# Reshaping a minibinder against 6-phosphogluconolactonase

The target is 6-phosphogluconolactonase from an unclassified Oleiphilus: MNASSDGSIISIYESADELAEVVAKQWLALSQSGADIHIALSGGTTPKHIFGYIAHSDYANSILWRNLHFWWGDERCVSANDEQSNYGEAMRLLFSHVLIPASNIHPIHGELAQEKALIEFKDEMLACLPSVSDGVNAFPIFDWVMLGIGEDGHTASLFPGQTDYDCAQSAVQATQPSSKQERISLSASVISCAKRVTFIALGKSKASVVREIVDQAEVSKSYPAANIFSRIIASSGCVEWYLDAESAAKLSEH

The starting design is a 63-residue minibinder: MRRRRRSDSDDEREELLAELENLFYRMRQVFREMEADGGNDELEEEWMELFGEFVRVDARLRA

The predicted pose of the binder on its target:
Amino acid sequence: MNASSDGSIISIYESADELAEVVAKQWLALSQSGADIHIALSGGTTPKHIFGYIAHSDYANSILWRNLHFWWGDERCVSANDEQSNYGEAMRLLFSHVLIPASNIHPIHGELAQEKALIEFKDEMLACLPSVSDGVNAFPIFDWVMLGIGEDGHTASLFPGQTDYDCAQSAVQATQPSSKQERISLSASVISCAKRVTFIALGKSKASVVREIVDQAEVSKSYPAANIFSRIIASSGCVEWYLDAESAAKLSEH
Amino acid sequence: MRRRRRSDSDDEREELLAELENLFYRMRQVFREMEADGGNDELEEEWMELFGEFVRVDARLRA
């Protein structure tokens, strides 16, 4: 058992199915804890797989969905029925298959004007989550923030070159650099103060960015994921990695 | 001074919440029918229509 003083734990799974079952077991255990649990989700290939796995497993009926609340770390500013909607995808793949109350699903409302969607997301987090104050700003506290990582080091919709890590807001407007797609993202501040942050990265294309962040390489200084990782480590917070053999392949080289 | 909503506003919110849960229940039933039938384009379209209504009711609840 590795009990790291920096709070970083690296778990390497044999398959996406094994990873999905680990997530399912932990959602089950959390749903049985006797408290309302608030989890921020991501979009992309790995969340799709996790959602499909859970929806077609015995976990769909075992998890006490009434005790779990789902949020998103980021959202595309598109209609919920758009294929690019993280919310719409989770509704199609998971939430329409399980007995979760509608009030436990907390989308970022991508169909609204970006500024209005941002305000409503911040207001809902403040109303529903416990928070910690710095004397001026309130920072909502998630129980678990589950994140992907891009090859460029972005996480959520916090992109290199446009992220203000000192932003005191709970969420921010963002723009995907290459497509110019408008997005809403949790801020680096809110992600960094969550009770638990997990970076999930599968496949060979992620191996370099994972190693660069874990090793705190010079090139990673421009990566939002590296900034968040380092801040959590520095504060003795809880940050962990869910990897596969391919995405972990370069960790053994140092 | 506390902010208070009128009784008519509270009634409208309760109706919207009930409609939201009803739409979600119907969405789940459509998926159960799709699984029993092995897939059906009409059922998939019905789910998309219900989800569109669900999103609109949710937007009114926030208004």
């Amino acid at each position: 058992m590795n009990a790291s003083s920096d709070g970083s734990i690296i778990s390497i799974y044999e398959s996406a199915d094994e990873l999905a079952e680990v997530v399912a077991k932990q959602w089950l255990a959390l749903s049985q804890s006797g408290a309302d649990i608030h989890i921020a989700l991501s979009g992309g290939t790995t969340p799709k797989h996790i959602f499909g796995y859970i929806a077609h497993s015995d976990y769909a009926n075992s998890i006490l969905w009434r005790n779990l609340h789902f949020w998103w770390g980021d959202e595309r500013c598109v209609s919920a029925n758009d294929e690019q909607s993280n919310y719409g995808e989770a509704m199609r793949l998971l939430f329409s298959h399980v007995l979760i109350p509608a009030s436990n699903i907390h989308p970022i409302h991508g169909e609204l004007a970006q500024e209005k969607a941002l305000i409503e997301f911040k207001d809902e987090m403040l109303a529903c989550l416990p928070s910690v104050s710095d004397g001026v700003n309130a920072f909502p506290i998630f129980d678990w923030v589950m994140l992907g990582i891009g090859e460029d080091g972005h996480t959520a919709s916090l992109f290199p070159g446009q992220t203000d890590y000192d932003c005191a807001q709970s969420a921010v407007q963002a723009t995907q650099p290459s497509s110019k797609q408008e997005r809403i993202s949790l801020s680096a501040s809110v992600i960094s103060c969550a009770k638990r942050v997990t970076f999930i990265a599968l496949g060979k294309s992620k191996a370099s960015v994972v190693r660069e962040i874990v090793d705190q390489a010079e090139v990673s200084k421009s990566y939002p994921a590296a900034n968040i990782f380092s801040r959590i480590i520095a504060s003795s917070g809880c940050v962990e990695w869910y990897l596969d053999a391919e995405s972990a392949a370069k960790l053994s080289e140092h | 001074m506390r902010r208070r909503r009128r009784s008519d506003s509270d009634d409208e919110r309760e109706e919207l919440l009930a409609e939201l849960e009803n739409l979600f229940y119907r969405m789940r039933q459509v998926f159960r029918e799709m699984e029993a039938d092995g897939g059906n384009d009409e059922l998939e379209e019905e789910w998309m229509e219900l989800f569109g209504e669900f999103v609109r009711v949710d937007a009114r609840l926030r208004a």

The binder's two helices lie across a target surface that includes helical Tyr87, Met91, Ser96 and Ala102, and loop residues such as Ala80, Leu99 and His109. Residues numbered 80 or higher belong to the target, and lower ones to the binder. All structures and binding effects here are computed, so experiments might show something different.

## p.Arg2Gly + p.Phe54His

What follows from glycine in the opening loop and histidine in helix 2? Computed binding goes down sharply, and no reliable pose emerges. Arg2 has no lasting target contact, whereas Phe54 rests on Met91 and Ala102. A polar ring probably suits that nonpolar patch poorly, though neither swap is tested alone.

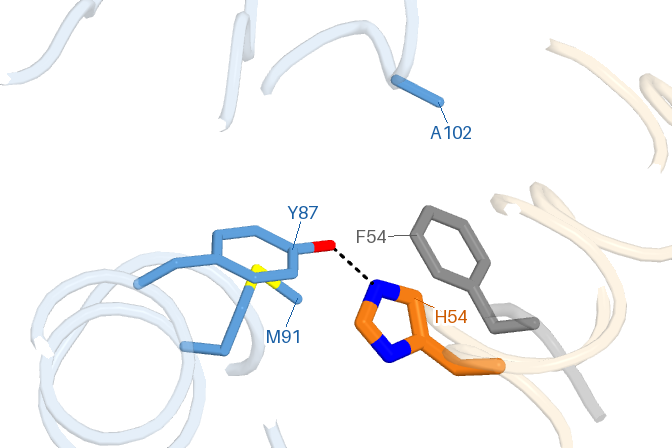
The p.Phe54His swap near Tyr87, Met91 and Ala102, with the old side chain gray, the new one orange and target residues blue. Dashes in these pictures mark polar contacts in a single prediction; the text goes by what most predictions agree on, which may be fewer bonds.

## p.Leu20Val + p.Phe51Tyr

How do two conservative swaps fare? Predicted affinity is much lower, with the binder's placement uncertain. In the working design, Leu20 touches Ala102, and Phe51 nestles among Ala80, Asn81, Tyr87, Gly88 and Met91. Valine may fall short, or tyrosine's hydroxyl may find no room.

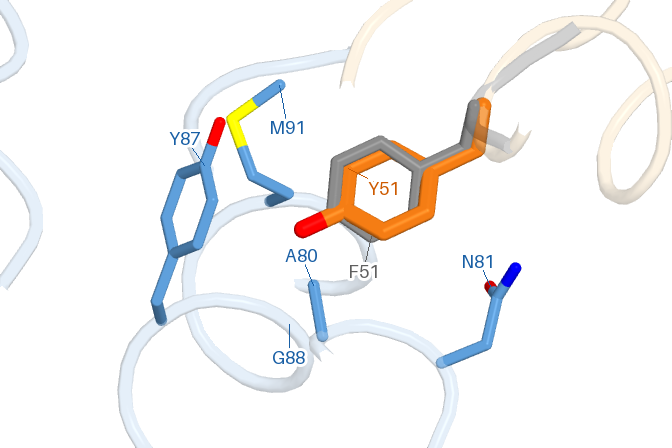
The p.Phe51Tyr swap, overlaid on the earlier pose, near Ala80, Tyr87 and Met91.

## p.Arg26Gln + p.Glu46Leu

What does removing a charge from each helix do? The pair scores far above the start and becomes the working design. Neither position holds steady contact with the target before or after, and Arg28 loses its hydrogen bond to the Val98 backbone. The contacts do not explain the gain, although steadier helices might.

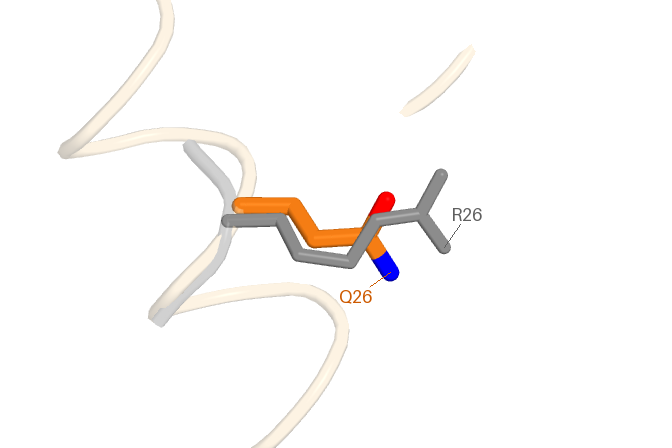
The p.Arg26Gln swap, with no target residue near enough to draw.

## p.Phe24Trp + p.Trp47Glu

What if one helix gains a tryptophan and the other loses one? This is predicted to be strongly deleterious, leaving no dependable pose. Phe24 sits against Met91, Phe95, Ile100, Ala102 and Ile105, while Trp47 covers Met91 and Arg92 and hydrogen-bonds to Ser96. A larger ring may crowd the first patch, and glutamate would replace a broad nonpolar face with a charge at the second.

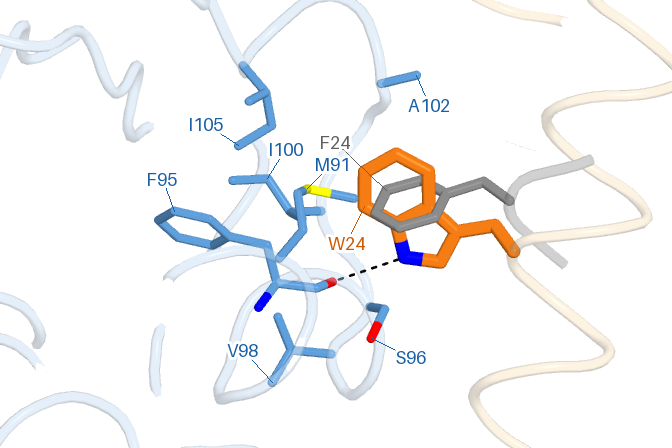
The p.Phe24Trp swap beside Met91, Phe95, Ile100 and Ile105.

## p.Glu21Leu + p.Arg28Glu

How does helix 1 respond to losing one charge and reversing another? Computed binding drops steeply, and the complex is poorly defined. Leucine cannot reproduce Glu21's hydrogen bond to the Ala102 backbone. Glutamate is shorter than Arg28, which lies along Ser96 and Leu99, and may be repelled by nearby backbone oxygens.

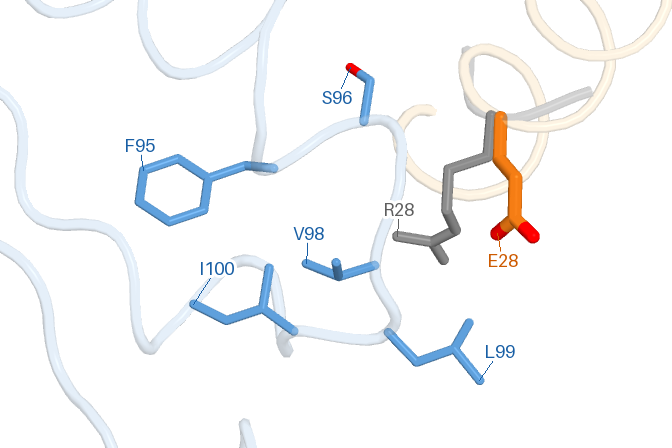
The p.Arg28Glu swap, superimposed on the earlier pose, near Ser96, Val98 and Leu99.

## p.Glu21Ile + p.Met27Ile

What comes of two isoleucines in helix 1? The variant scores far below the working design and has no trustworthy pose. Isoleucine also lacks Glu21's means of bonding to Ala102. Met27 only grazes Met91 and Ser96, but a branched replacement could disturb the helix.

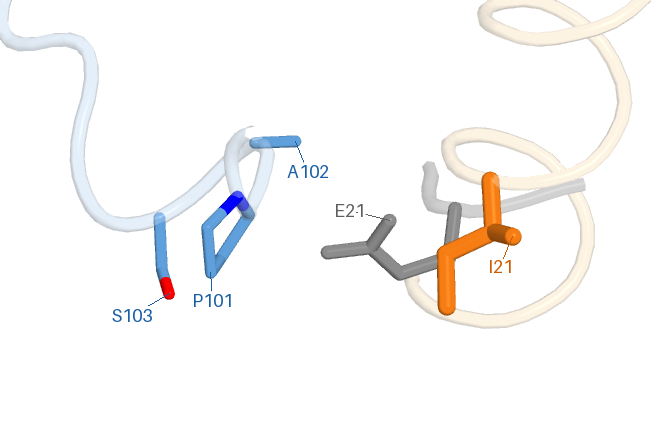
The p.Glu21Ile swap next to Pro101, Ala102 and Ser103.

## p.Arg28Tyr + p.Phe54Asn

Suppose an aromatic ring appears at 28 and disappears at 54? Predicted affinity is far lower, without a settled binding mode. Tyrosine may not follow Ser96 and Leu99 as flexible arginine does, and small, polar asparagine offers Met91 and Ala102 little cover.

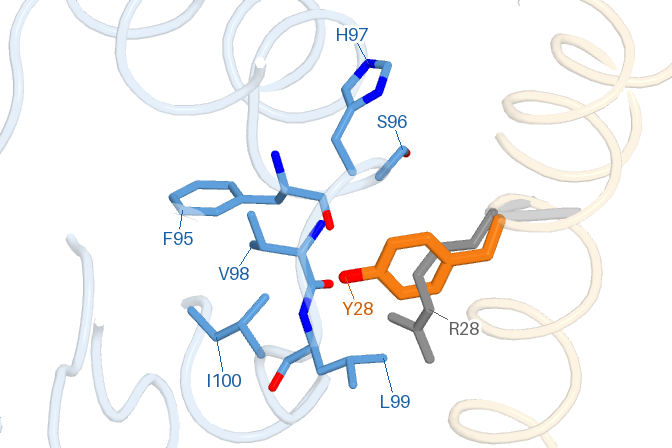
The p.Arg28Tyr swap, placed on the earlier pose, near Ser96, His97 and Leu99.

## p.Phe24Met + p.Asp58Leu

What do two aliphatic side chains bring? Computed binding goes down a long way. Met24 retains only Met91 from phenylalanine's hydrophobic patch. Leu58 touches Pro107 and His109 but gives up aspartate's hydrogen bond to His109. Helix 1 also shifts its contacts, with Phe31 leaving Arg92 and Ser96 as Glu21 reaches Pro101. Either swap could be responsible.

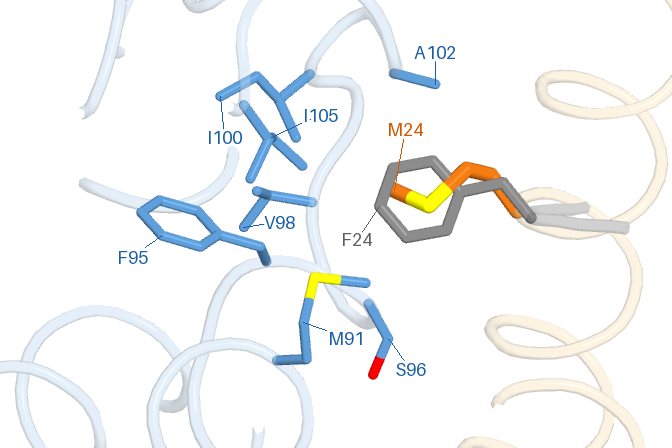
The p.Phe24Met swap among Met91, Phe95, Ile100 and Ala102.

## p.Phe31Leu + p.Val55Lys

How does the design take leucine at 31 and lysine at 55? The combination is predicted to be highly deleterious, and the pose becomes unreliable. Phe31 leans on Arg92, Ser96 and His97, where leucine offers neither a ring nor a polar group. Val55 just brushes Ala80, Tyr87, His109 and Glu111, and a long, charged side chain may not fit there.

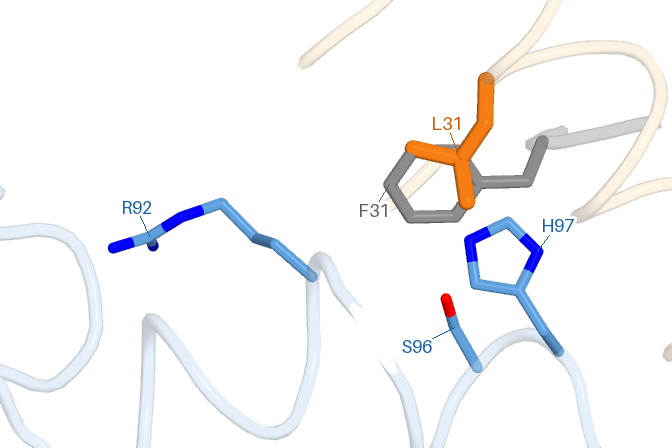
The p.Phe31Leu swap facing Arg92, Ser96 and His97.

## p.Glu21Arg + p.Phe54Tyr

What is the effect of a charge reversal plus an added hydroxyl? The pair scores well below the working design, with no credible pose. Arginine probably cannot mimic Glu21's bond to the Ala102 backbone, and tyrosine adds polarity to the ring covering Met91 and Ala102.

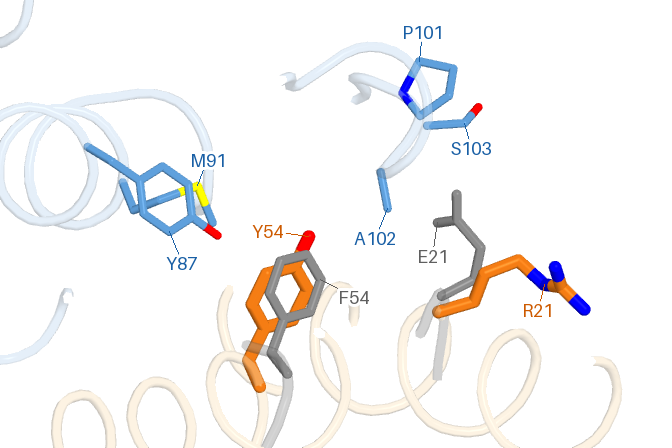
The p.Glu21Arg + p.Phe54Tyr swaps near Tyr87, Met91 and Ala102.

## p.Arg28Glu + p.Ala59Glu

What happens with a new glutamate on each helix? Predicted affinity falls heavily, and the binder's position is unresolved. Glutamate again displaces the arginine lying along Ser96 and Leu99. Ala59 only skims His109, but an acid here might repel nearby Glu111.

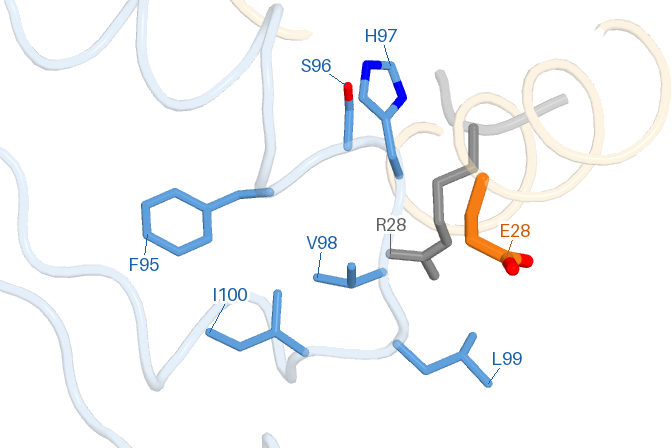
The p.Arg28Glu swap beside Ser96, Val98 and Leu99.

## p.Phe31Asn + p.Arg62Lys

How do an amide at 31 and a shorter base at 62 compare? Computed binding goes up, and both swaps join the working design. Asn31 leaves Arg92 but still touches His97 and now hydrogen-bonds to Ser96, including its backbone. Lys62 keeps arginine's salt bridge to Glu124 and trades the His109 hydrogen bond for one to the Ile105 backbone. Phe24 and Met27 also gain contacts, so the credit cannot be divided.

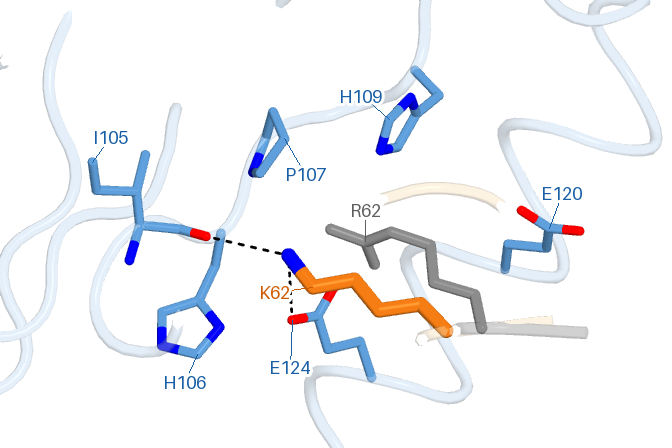
The p.Arg62Lys swap near Ile105, His109, Glu120 and Glu124.

## p.Leu17Asn + p.Arg28Ala

Where do asparagine at 17 and alanine at 28 lead? Together they are predicted to be strongly deleterious. Position 17 has no stable target contact either way. In the current working design, Arg28 touches Leu99 and hydrogen-bonds to the Val98 and Ile100 backbones, whereas alanine merely grazes Ser96. Phe24 and Met27 lose contacts too. Removing arginine is the likelier cause, though Asn17 could weaken the helix.

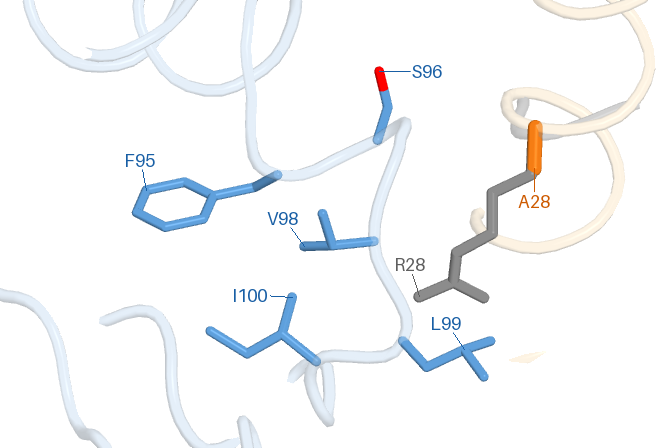
The p.Arg28Ala swap opposite Val98, Leu99 and Ile100.

## p.Arg28Lys + p.Ala59Lys

What about lysine at both 28 and 59? Predicted affinity is about unchanged, so the working design stays. Lys28 keeps the Val98 backbone bond and meets Ser96, but lets go of Leu99 and Ile100. Lys59 reaches His109 and Leu112 and forms a salt bridge with Glu111, while Val55 loses Ala80 and Asp58 loses its packing against His109. Gains and losses may cancel.

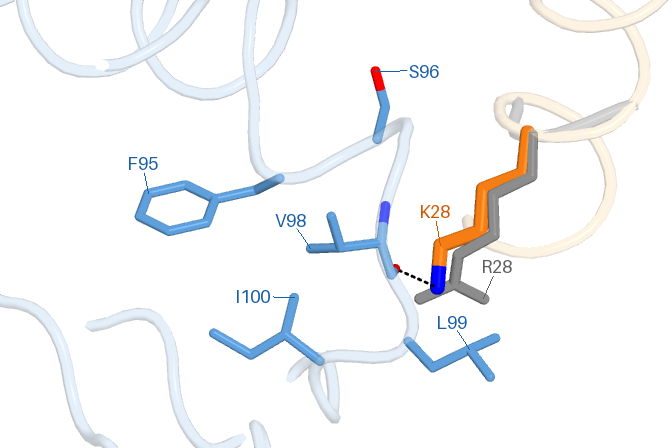
The p.Arg28Lys swap alongside Ser96, Val98 and Leu99.

## p.Phe24Ile + p.Trp47Tyr

What results from shrinking two aromatic residues? The pair is predicted to be neutral and is not kept. Ile24 retains only Met91, and Tyr47 leaves Met91 and Ser96 but touches Arg92 and hydrogen-bonds to its backbone. That bond may offset the lost packing. Since Met24 sheds similar contacts, its earlier drop may owe something to the accompanying p.Asp58Leu.

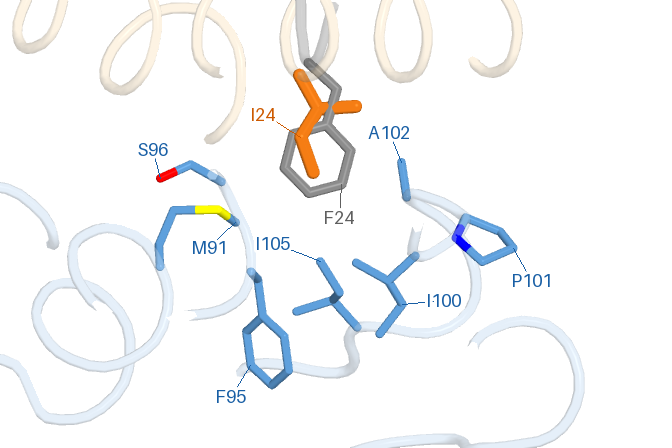
The p.Phe24Ile swap near Met91, Phe95, Ile100 and Ile105.

## p.Arg3Tyr + p.Ala59Ile

What do tyrosine in the opening loop and isoleucine at 59 do? The variant scores above the working design and replaces it. Position 3 makes no sustained target contact with either residue. Ile59 presses against His109, Glu111 and Leu112, where alanine hardly reaches, and Lys62 gains Glu120 while Val55 loses Ala80. Fuller packing at 59 is a plausible explanation, though that swap is not isolated.

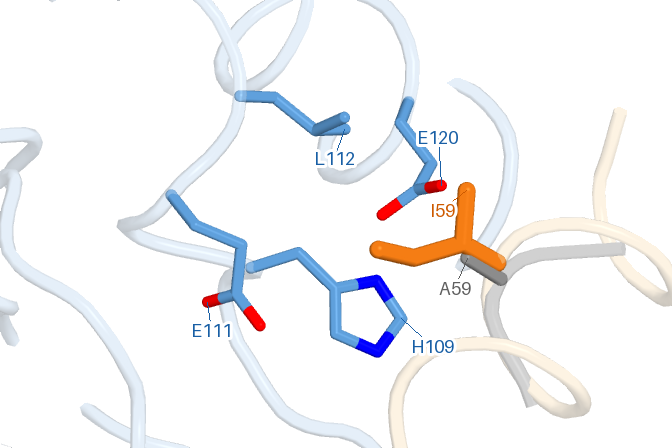
The p.Ala59Ile swap against His109, Glu111 and Leu112.

## The resulting design

The best design carries p.Arg3Tyr + p.Arg26Gln + p.Phe31Asn + p.Glu46Leu + p.Ala59Ile + p.Arg62Lys, and its predicted affinity is far higher than at the start, with a confidently modelled interface.

Its sequence is: MRYRRRSDSDDEREELLAELENLFYQMRQVNREMEADGGNDELEELWMELFGEFVRVDIRLKA

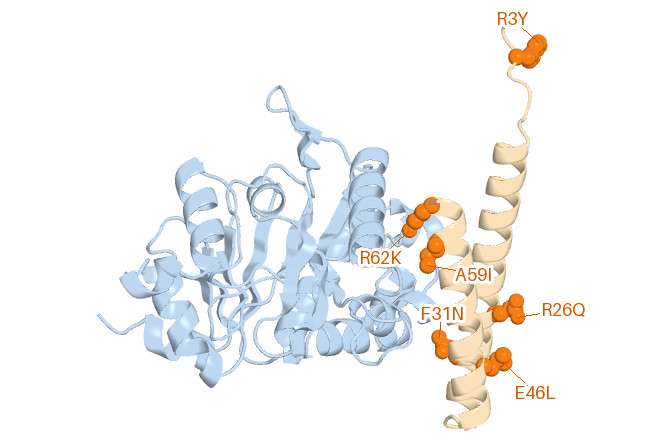
The final complex, with the target pale blue, the binder pale orange and changed side chains as orange spheres.

## What this target wants

The predictions favor a hydrophobic center around the target's Met91, supplied by binder Phe24, Trp47, Phe51 and Phe54, although Ile24 with Tyr47 is tolerated. Around it, they favor Glu21 at the Ala102 backbone, a long basic residue at 28 near Val98, Asn31 at Ser96, Asp58 at His109, isoleucine at 59 against Leu112, and Lys62 near Glu124. Away from the interface, they also favor Gln26 with Leu46.

The predictions disfavor designs that replace Glu21 or Asp58, put glutamate, tyrosine or alanine at 28, add polarity at 51 or 54, or place an acid at 47 or 59. Every swap comes paired with another, so these preferences remain inferences.